The target is a bacterial acylphosphatase: MKAVKLTISGKVQGVGYRRWFAQYAVALGLKGYVMNLDSDAVEALLLGDDGMVAELVNRAKVGPTHAVVTDVVIVELASEQQTFTDFQIRRE

The starting binder is a nanobody, numbered sequentially along its chain: EVQLVESGGGLVQAGGFLRLSCELRGSTDDDEIVAWFRQAPGKEREFVAGMTGEGSPPEFVKGRFTISRDNAKSTVYLQMSSLKPEDTAIYFCARFSFDEDDDEETLARYWGRGTQVTVSS

Folding the sequences together gives this model.
């Protein structure tokens, strides 16, 4: 089990990034959330299998067709302290 | 309204194979995510395999299982091979969709009733 928090910068709001991210998270069996920040960034938390987390982190550096990702800040978290039962798109 | 119908479970000897089917009924969307989960007695439900609407499945399939999709039949398959007694569980198909692009806060999820797989030694 691995837990990471991502801060994703660039042209990532209003381009379908959160929906795209959530679709892949669910397809990889990951839990957590994705949301827009008050800045122009997107924040995500991933909890799950080490390999599946790594896969989505790598995909997040590219994003969907209309996104332009300029940076992804990755912070590893204690997976035992992160308890999610599903994956959610959070408001604002 | 959306329904999922799992089938293909049964009793099989260790080393055998099964193909589970998940028929997607009702209103469907080609970019929906479909995933297989399993739950053994006394254990938490666990992810087995998943597939995006792009048709490019995740690499995480436990090596002995393959996920695939037949859009003409609106069916997703889980091909299981080299089965072991520890694969004994109820296998659930799940369907995940959004109501709109990225304006929705909620990912809708729908579960089937499950199909029992029992692997004898």
């Amino acid at each position: 089990m691995k837990a990471v928090k991502l801060t994703i910068s660039g042209k990532v709001q209003g381009v379908g990034y959160r929906r795209w991210f959530a679709q892949y998270a669910v397809a990889l069996g990951l839990k957590g959330y994705v949301m827009n920040l008050d800045s122009d960034a997107v924040e995500a938390l991933l909890l799950g299998d080490d390999g599946m987390v790594a896969e989505l982190v790598n995909r997040a550096k590219v994003g969907p067709t209309h996104a332009v990702v300029t940076d992804v800040v990755i912070v590893e978290l204690a997976s035992e302290q992160q308890t999610f039962t599903d994956f959610q798109i959070r408001r604002e | 309204e959306v329904q999922l119908v799992e089938s293909g479970g049964g009793l099989v000897q260790a080393g055998g194979f099964l193909r589970l089917s998940c028929e997607l009924r009702g209103s469907t969307d080609d970019d929906e995510i479909v995933a297989w989960f399993r739950q053994a007695p006394g254990k938490e439900r666990e992810f087995v395999a998943g597939m995006t609407g792009e048709g490019s499945p995740p690499e995480f399939v436990k090596g002995r299982f393959t996920i695939s999709r037949d859009n003409a039949k609106s069916t997703v398959y889980l091909q299981m091979s080299s089965l072991k007694p520890e694969d004994t569980a109820i296998y659930f198909c799940a369907r995940f969709s959004f109501d709109e692009d990225d304006d929705e806060e909620t990912l809708a999820r729908y579960w089937g009733r499950g199909t029992q797989v029992t692997v004898s030694s």

All structures and binding outcomes here are computed predictions, not measurements.

Which way does affinity move with I33Y+E104L? The binder's Ile33, in CDR1, rests against Gln23, Val26 and Ala27 on a target helix, while Glu104, in CDR3, only grazes the target's Ile89.

Prediction: Sharply downward, so the starting binder remains the working design. The variant has no reliable bound pose. Tyrosine may be too bulky for the spot isoleucine fills, but either swap could be responsible.

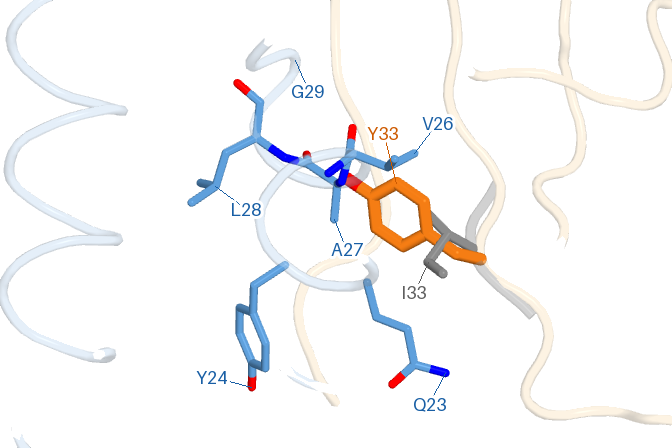
I33Y laid onto the earlier pose near target Gln23, Val26 and Ala27, with the old side chain gray, the new one orange and target residues blue. Throughout, dashed lines are the polar contacts of just the one model drawn; some don't hold up in repeat predictions, and the text doesn't count them.

Would passing over D31T+G50E+D101G mean missing a better binder? The binder's Asp31 (CDR1) forms a salt bridge with target Arg19, Gly50 (CDR2) brushes target Ala27, and Asp101 (CDR3) makes no lasting contact.

Prediction: No, binding declines steeply, and the swaps are dropped. No trustworthy pose emerges. Threonine cannot replace the charge pairing, and glutamate may crowd a space that suits glycine, though this round cannot separate the causes.

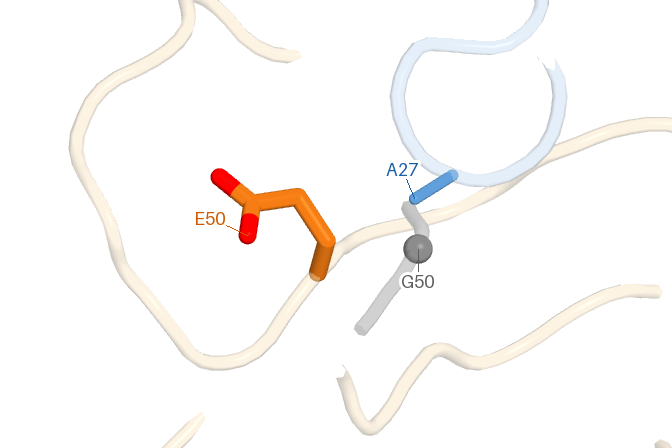
G50E beside target Ala27.

Is I33H+F98S+D102G a stronger or weaker binder than the working design? Ile33 lies on the target's Gln23, Val26 and Ala27. In CDR3, Phe98 nestles among target Arg19, Ala22, Gln23 and Ile89, while Asp102 has no consistent partner.

Prediction: Much weaker, and nothing is kept. The complex cannot be modelled with confidence. Replacing two hydrophobic side chains with polar ones plausibly strips away central packing.

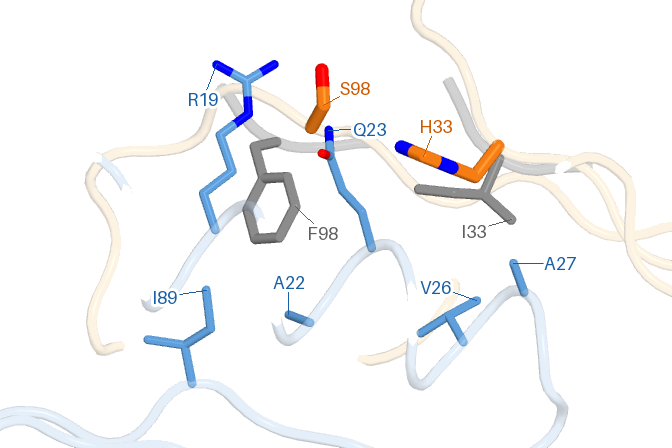
I33H and F98S laid onto the earlier pose, with target Arg19, Ala22, Gln23, Val26, Ala27 and Ile89.

If E104D were made, would binding suffer? The binder's Glu104 has only a glancing contact with target Ile89.

Prediction: No, it holds about steady, and Glu104 stays. Asp104 forms a salt bridge with target Arg91, while the binder's Glu105 stops packing against that arginine. The gain and loss may cancel.

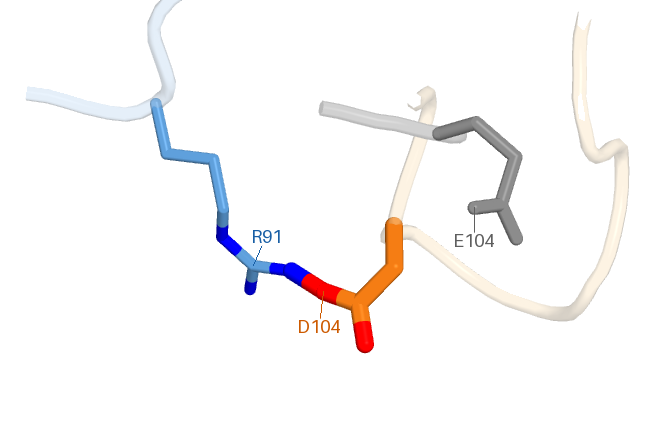
E104D beside target Arg91.

Does F96Y hurt binding? The binder's Phe96, in CDR3, sits against target Val26.

Prediction: No, it helps greatly, and F96Y enters the working design. Tyr96 still sits against Val26, and the binder's Glu104 takes over from Glu105 in packing on target Arg91. The added hydroxyl might settle the loop differently, but these contacts do not explain so large a gain.

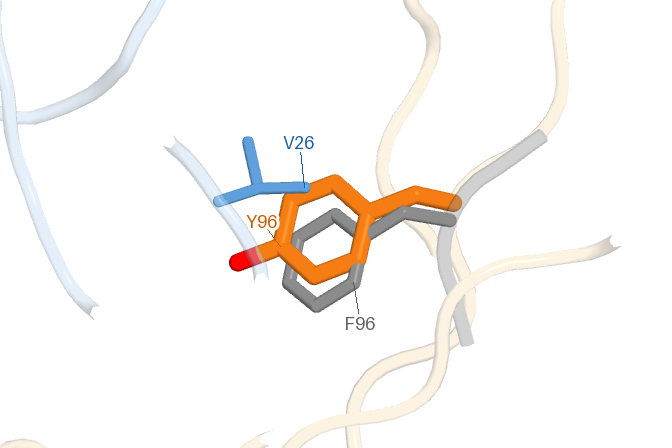
F96Y beside target Val26.

How does T52F+S56H+E105V affect recognition of the target? In the working design's CDR2, Thr52 now just skims target Gln23 and Ala27, and Ser56 has no regular contact. Glu105, in CDR3, lies against target Arg19 and forms a salt bridge with it.

Prediction: Recognition improves, and all three swaps are carried forward. Phe52 covers the target's Gln23, Tyr24 and Ala27, Val105 meets its Ile89, and His56 has no stable partner. The binder's Glu100 now pairs with Arg19. Added hydrophobic packing with the charge pairing preserved is a likely explanation, although no single swap can be credited from this round.

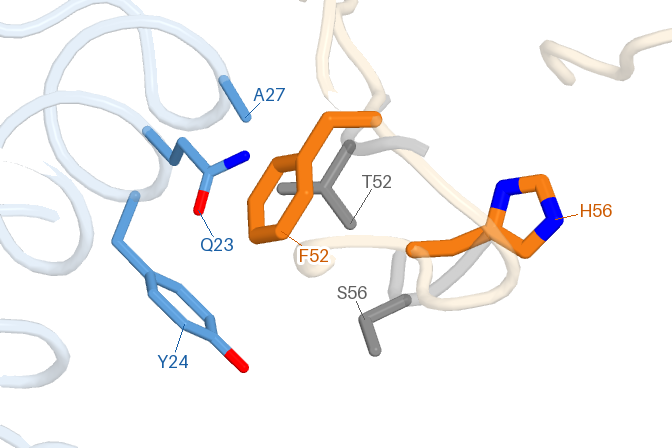
T52F and S56H, with target Gln23, Tyr24 and Ala27.

In which direction does E104D move affinity on this background? The binder's Glu104 now both packs against target Arg91 and forms a salt bridge with it.

Prediction: Downward, so Glu104 is retained. Asp104 keeps the salt bridge but loses the packing, probably because it is one carbon shorter. The same swap was neutral when Glu104 had little contact to lose, so its effect seems to depend on the surroundings.

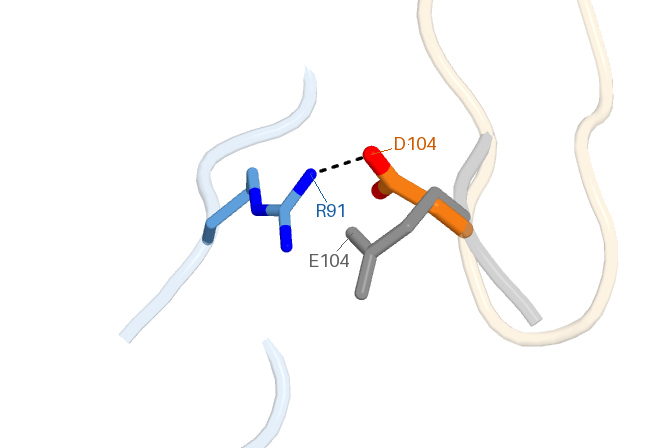
E104D in the updated design, next to target Arg91.

Would leaving out F98L+L107P mean overlooking a better binder? The binder's Phe98 fits among target Arg19, Ala22, Gln23 and Ile89. Leu107, also in CDR3, lightly touches target Ala22, Val26, Phe87 and Ile89.

Prediction: No, binding falls a long way, and both swaps are discarded. There is no dependable pose to inspect. Leucine may fill the site less well than a flat ring, and proline may distort the loop's backbone.

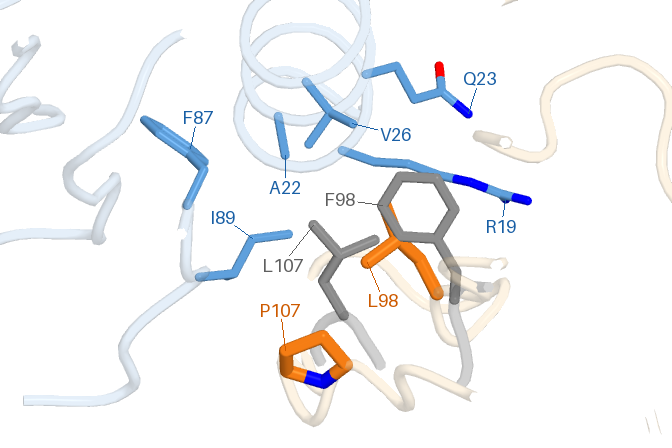
F98L and L107P, with target Arg19, Ala22, Gln23, Val26, Phe87 and Ile89.

Which better describes F52W+P57R+F98N, stronger or weaker than the working design? The binder's Phe52 covers target Gln23, Tyr24 and Ala27, and Pro57, also in CDR2, leans on target Ala27 and Leu28. Phe98 occupies its site between the target's helix and Ile89.

Prediction: Far weaker, leaving the working design unchanged. The variant finds no convincing pose. Asparagine gives up the ring at 98, and arginine brings a charge to a nonpolar patch. Either could matter, so the result says little about tryptophan at 52.

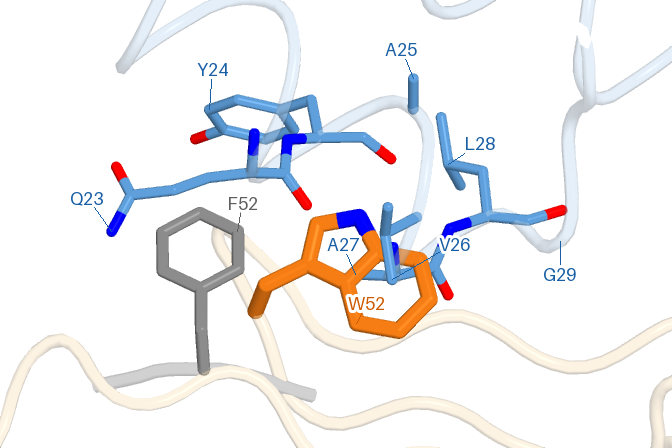
F52W laid onto the earlier pose, along the target stretch from Gln23 to Gly29.

Would binding suffer with F98Y+R109K? The binder's Phe98 contacts target Arg19, Ala22, Gln23 and Ile89, and Arg109, in CDR3, forms a salt bridge with Asp86 in a target loop.

Prediction: Yes, severely, and neither swap is adopted. Both look conservative, yet no credible pose results. The site at 98 may lack room for a hydroxyl, or lysine may pair less well with Asp86. Every variant replacing Phe98 has fared very poorly, though always with other swaps present.

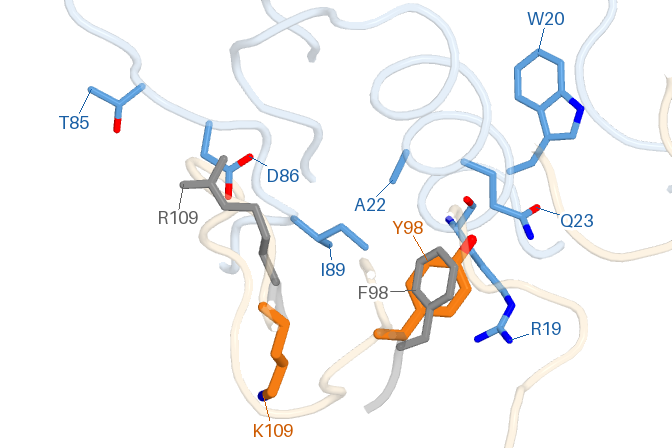
F98Y and R109K laid onto the earlier pose, with target residues including Arg19, Gln23, Asp86 and Ile89.

Does V105E, a return to the starting residue, hurt binding? The binder's Val105 rests on Ile89 in a target strand.

Prediction: Yes, it hurts, so Val105 stays. Glu105 regains its packing and salt bridge with target Arg19 but leaves Ile89, and the binder's Phe52 slips off target Ala27. This lone swap supports valine's share in the earlier gain. Hydrophobic contact here seems worth more than another acid aimed at Arg19.

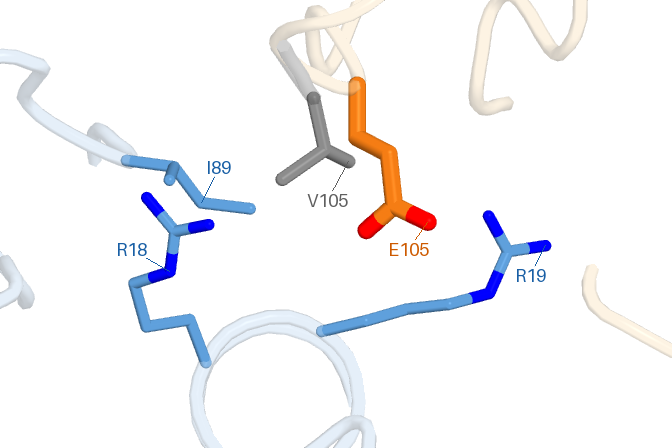
V105E, with target Arg18, Arg19 and Ile89.

What does I33V+F52V+E100D do to recognition? The binder's Ile33 contacts target Gln23, Val26 and Ala27, Phe52 contacts target Gln23, Tyr24 and Ala27, and Glu100, in CDR3, forms a salt bridge with target Arg19.

Prediction: Recognition looks essentially the same, and the working design stands. Val33 keeps isoleucine's partners, Val52 reaches only Gln23, and Asp100 hardly meets Arg19, against which the binder's Val105 now packs. Either the lost contacts matter little or a gain elsewhere offsets them.

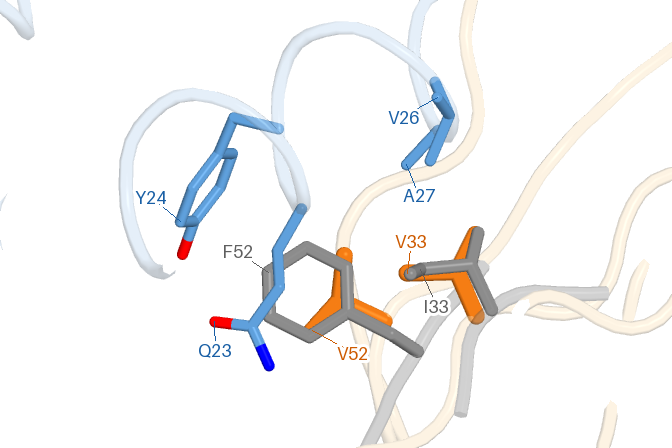
I33V and F52V, with target Gln23, Tyr24, Val26 and Ala27.

Where does affinity go with I33Y+P57Y? The binder's Ile33 sits on target Gln23, Val26 and Ala27, and Pro57 on target Ala27 and Leu28.

Prediction: Down, and the pair is set aside. Tyr33 packs on Gln23 and hydrogen-bonds to it but loses Val26 and Ala27, while Tyr57 only grazes target Met52. The binder's framework residue Phe47 replaces Phe60 against Met52, and its His56 reaches Leu28. The new hydrogen bond may not repay the lost nonpolar fit, though Tyr57 could also contribute.

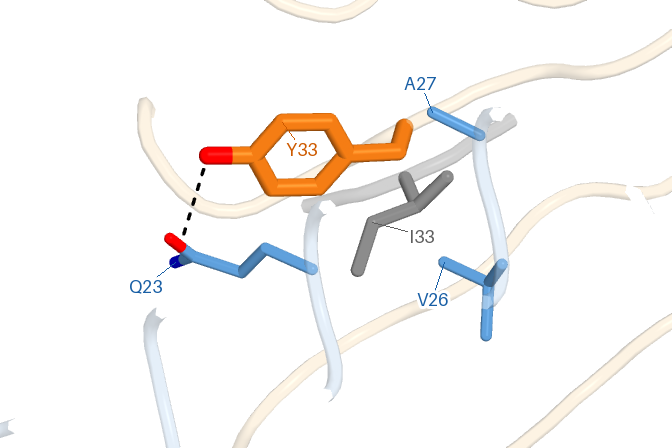
I33Y, with target Gln23, Val26 and Ala27.

Would skipping I33V+P57I mean missing a better binder? Again, Ile33 touches the target's Gln23, Val26 and Ala27, and Pro57 its Ala27 and Leu28.

Prediction: Yes, it binds better, and both swaps join the working design. Val33 preserves the helix contacts, while Ile57 merely brushes target Met52. Nearby, the binder's His56 settles on target Tyr24 and Leu28, and its Glu54 forms a salt bridge with target Arg59. Binder Phe52 lets go of Ala27, and Phe60 of Met52. Removing proline may let CDR2 rearrange while valine maintains the fit at 33, but neither swap is tested alone.

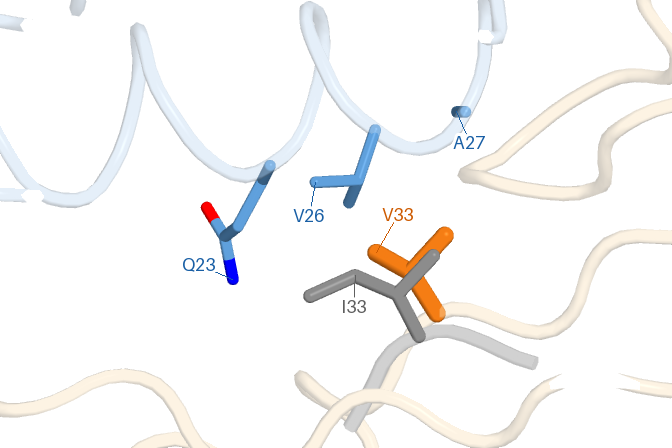
I33V, with target Gln23, Val26 and Ala27.

Compared with the working design, is H56F+P58A stronger or weaker? In the binder's CDR2, His56 lies against target Tyr24 and Leu28, and Pro58 against target Met52.

Prediction: Weaker by a wide margin, so His56 and Pro58 remain. Phe56 keeps Leu28 but trades Tyr24 for the target's Glu55, and Ala58 makes no sustained contact. A nonpolar ring beside an acid may be a poor match, and losing proline may loosen the loop as well as release Met52.

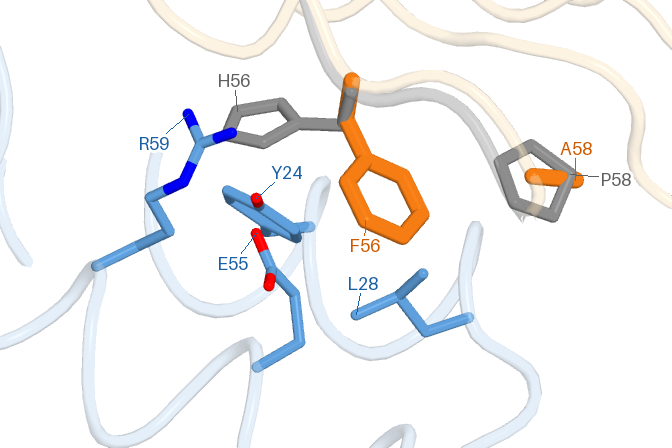
H56F and P58A, with the old binder laid onto the new pose near target Tyr24, Leu28, Glu55 and Arg59.

If D31E+F52W were introduced, would binding suffer? The binder's Asp31 has a salt bridge with target Arg19 and a backbone hydrogen bond to target Gln23. Phe52 packs against target Gln23 and Tyr24.

Prediction: No, it stays roughly level, and the swaps are not taken up. Glu31 retains the hydrogen bond but loses the salt bridge. Trp52 keeps phenylalanine's partners and adds target Trp20, while the binder's His56 gains target Ala27. Extra packing may balance the lost charge pair.

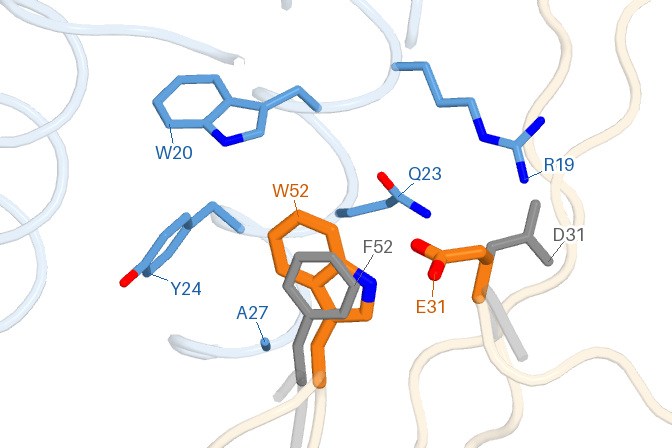
F52W and D31E, with target Arg19, Trp20, Gln23, Tyr24 and Ala27.

The best design overall carries I33V+T52F+S56H+P57I+F96Y+E105V. It has a confidently modelled interface and is predicted to bind far better than the starting nanobody: EVQLVESGGGLVQAGGFLRLSCELRGSTDDDEVVAWFRQAPGKEREFVAGMFGEGHIPEFVKGRFTISRDNAKSTVYLQMSSLKPEDTAIYFCARYSFDEDDDEVTLARYWGRGTQVTVSS

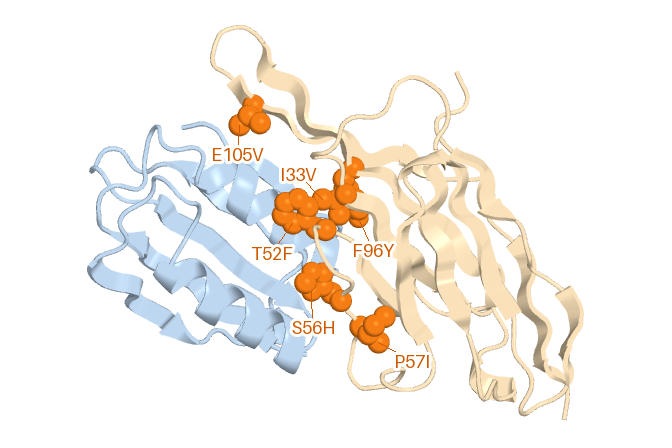
The final complex, with the target pale blue, the binder pale orange and side chains that differ from the start as orange spheres.

The predictions favor a binder that covers the target helix from Arg19 to Leu28 with closely fitted, largely nonpolar side chains. That means compact valine or isoleucine at binder position 33, tyrosine at 96 against target Val26, and phenylalanine at 98 between the helix and Ile89. Tyr96 has the clearest support from a single swap, followed by Val105, which does better than glutamate beside target Ile89.

In CDR2, the favored arrangement has His56 on target Tyr24 and Leu28, Pro58 on target Met52, and isoleucine at 57. Position 52 appears tolerant, since phenylalanine, valine and tryptophan all occur in comparably performing designs. Around this core, binder acids meet target arginines: Asp31 and Glu100 pair with Arg19, Glu54 pairs with Arg59, and Glu104 reaches along Arg91.

The predictions argue against shortening Glu104 once it packs on Arg91, or giving up Val105 for a salt bridge. On the weaker evidence of combined swaps, they also discourage replacing Phe98, putting a ring at 33, or changing His56 and Pro58 together.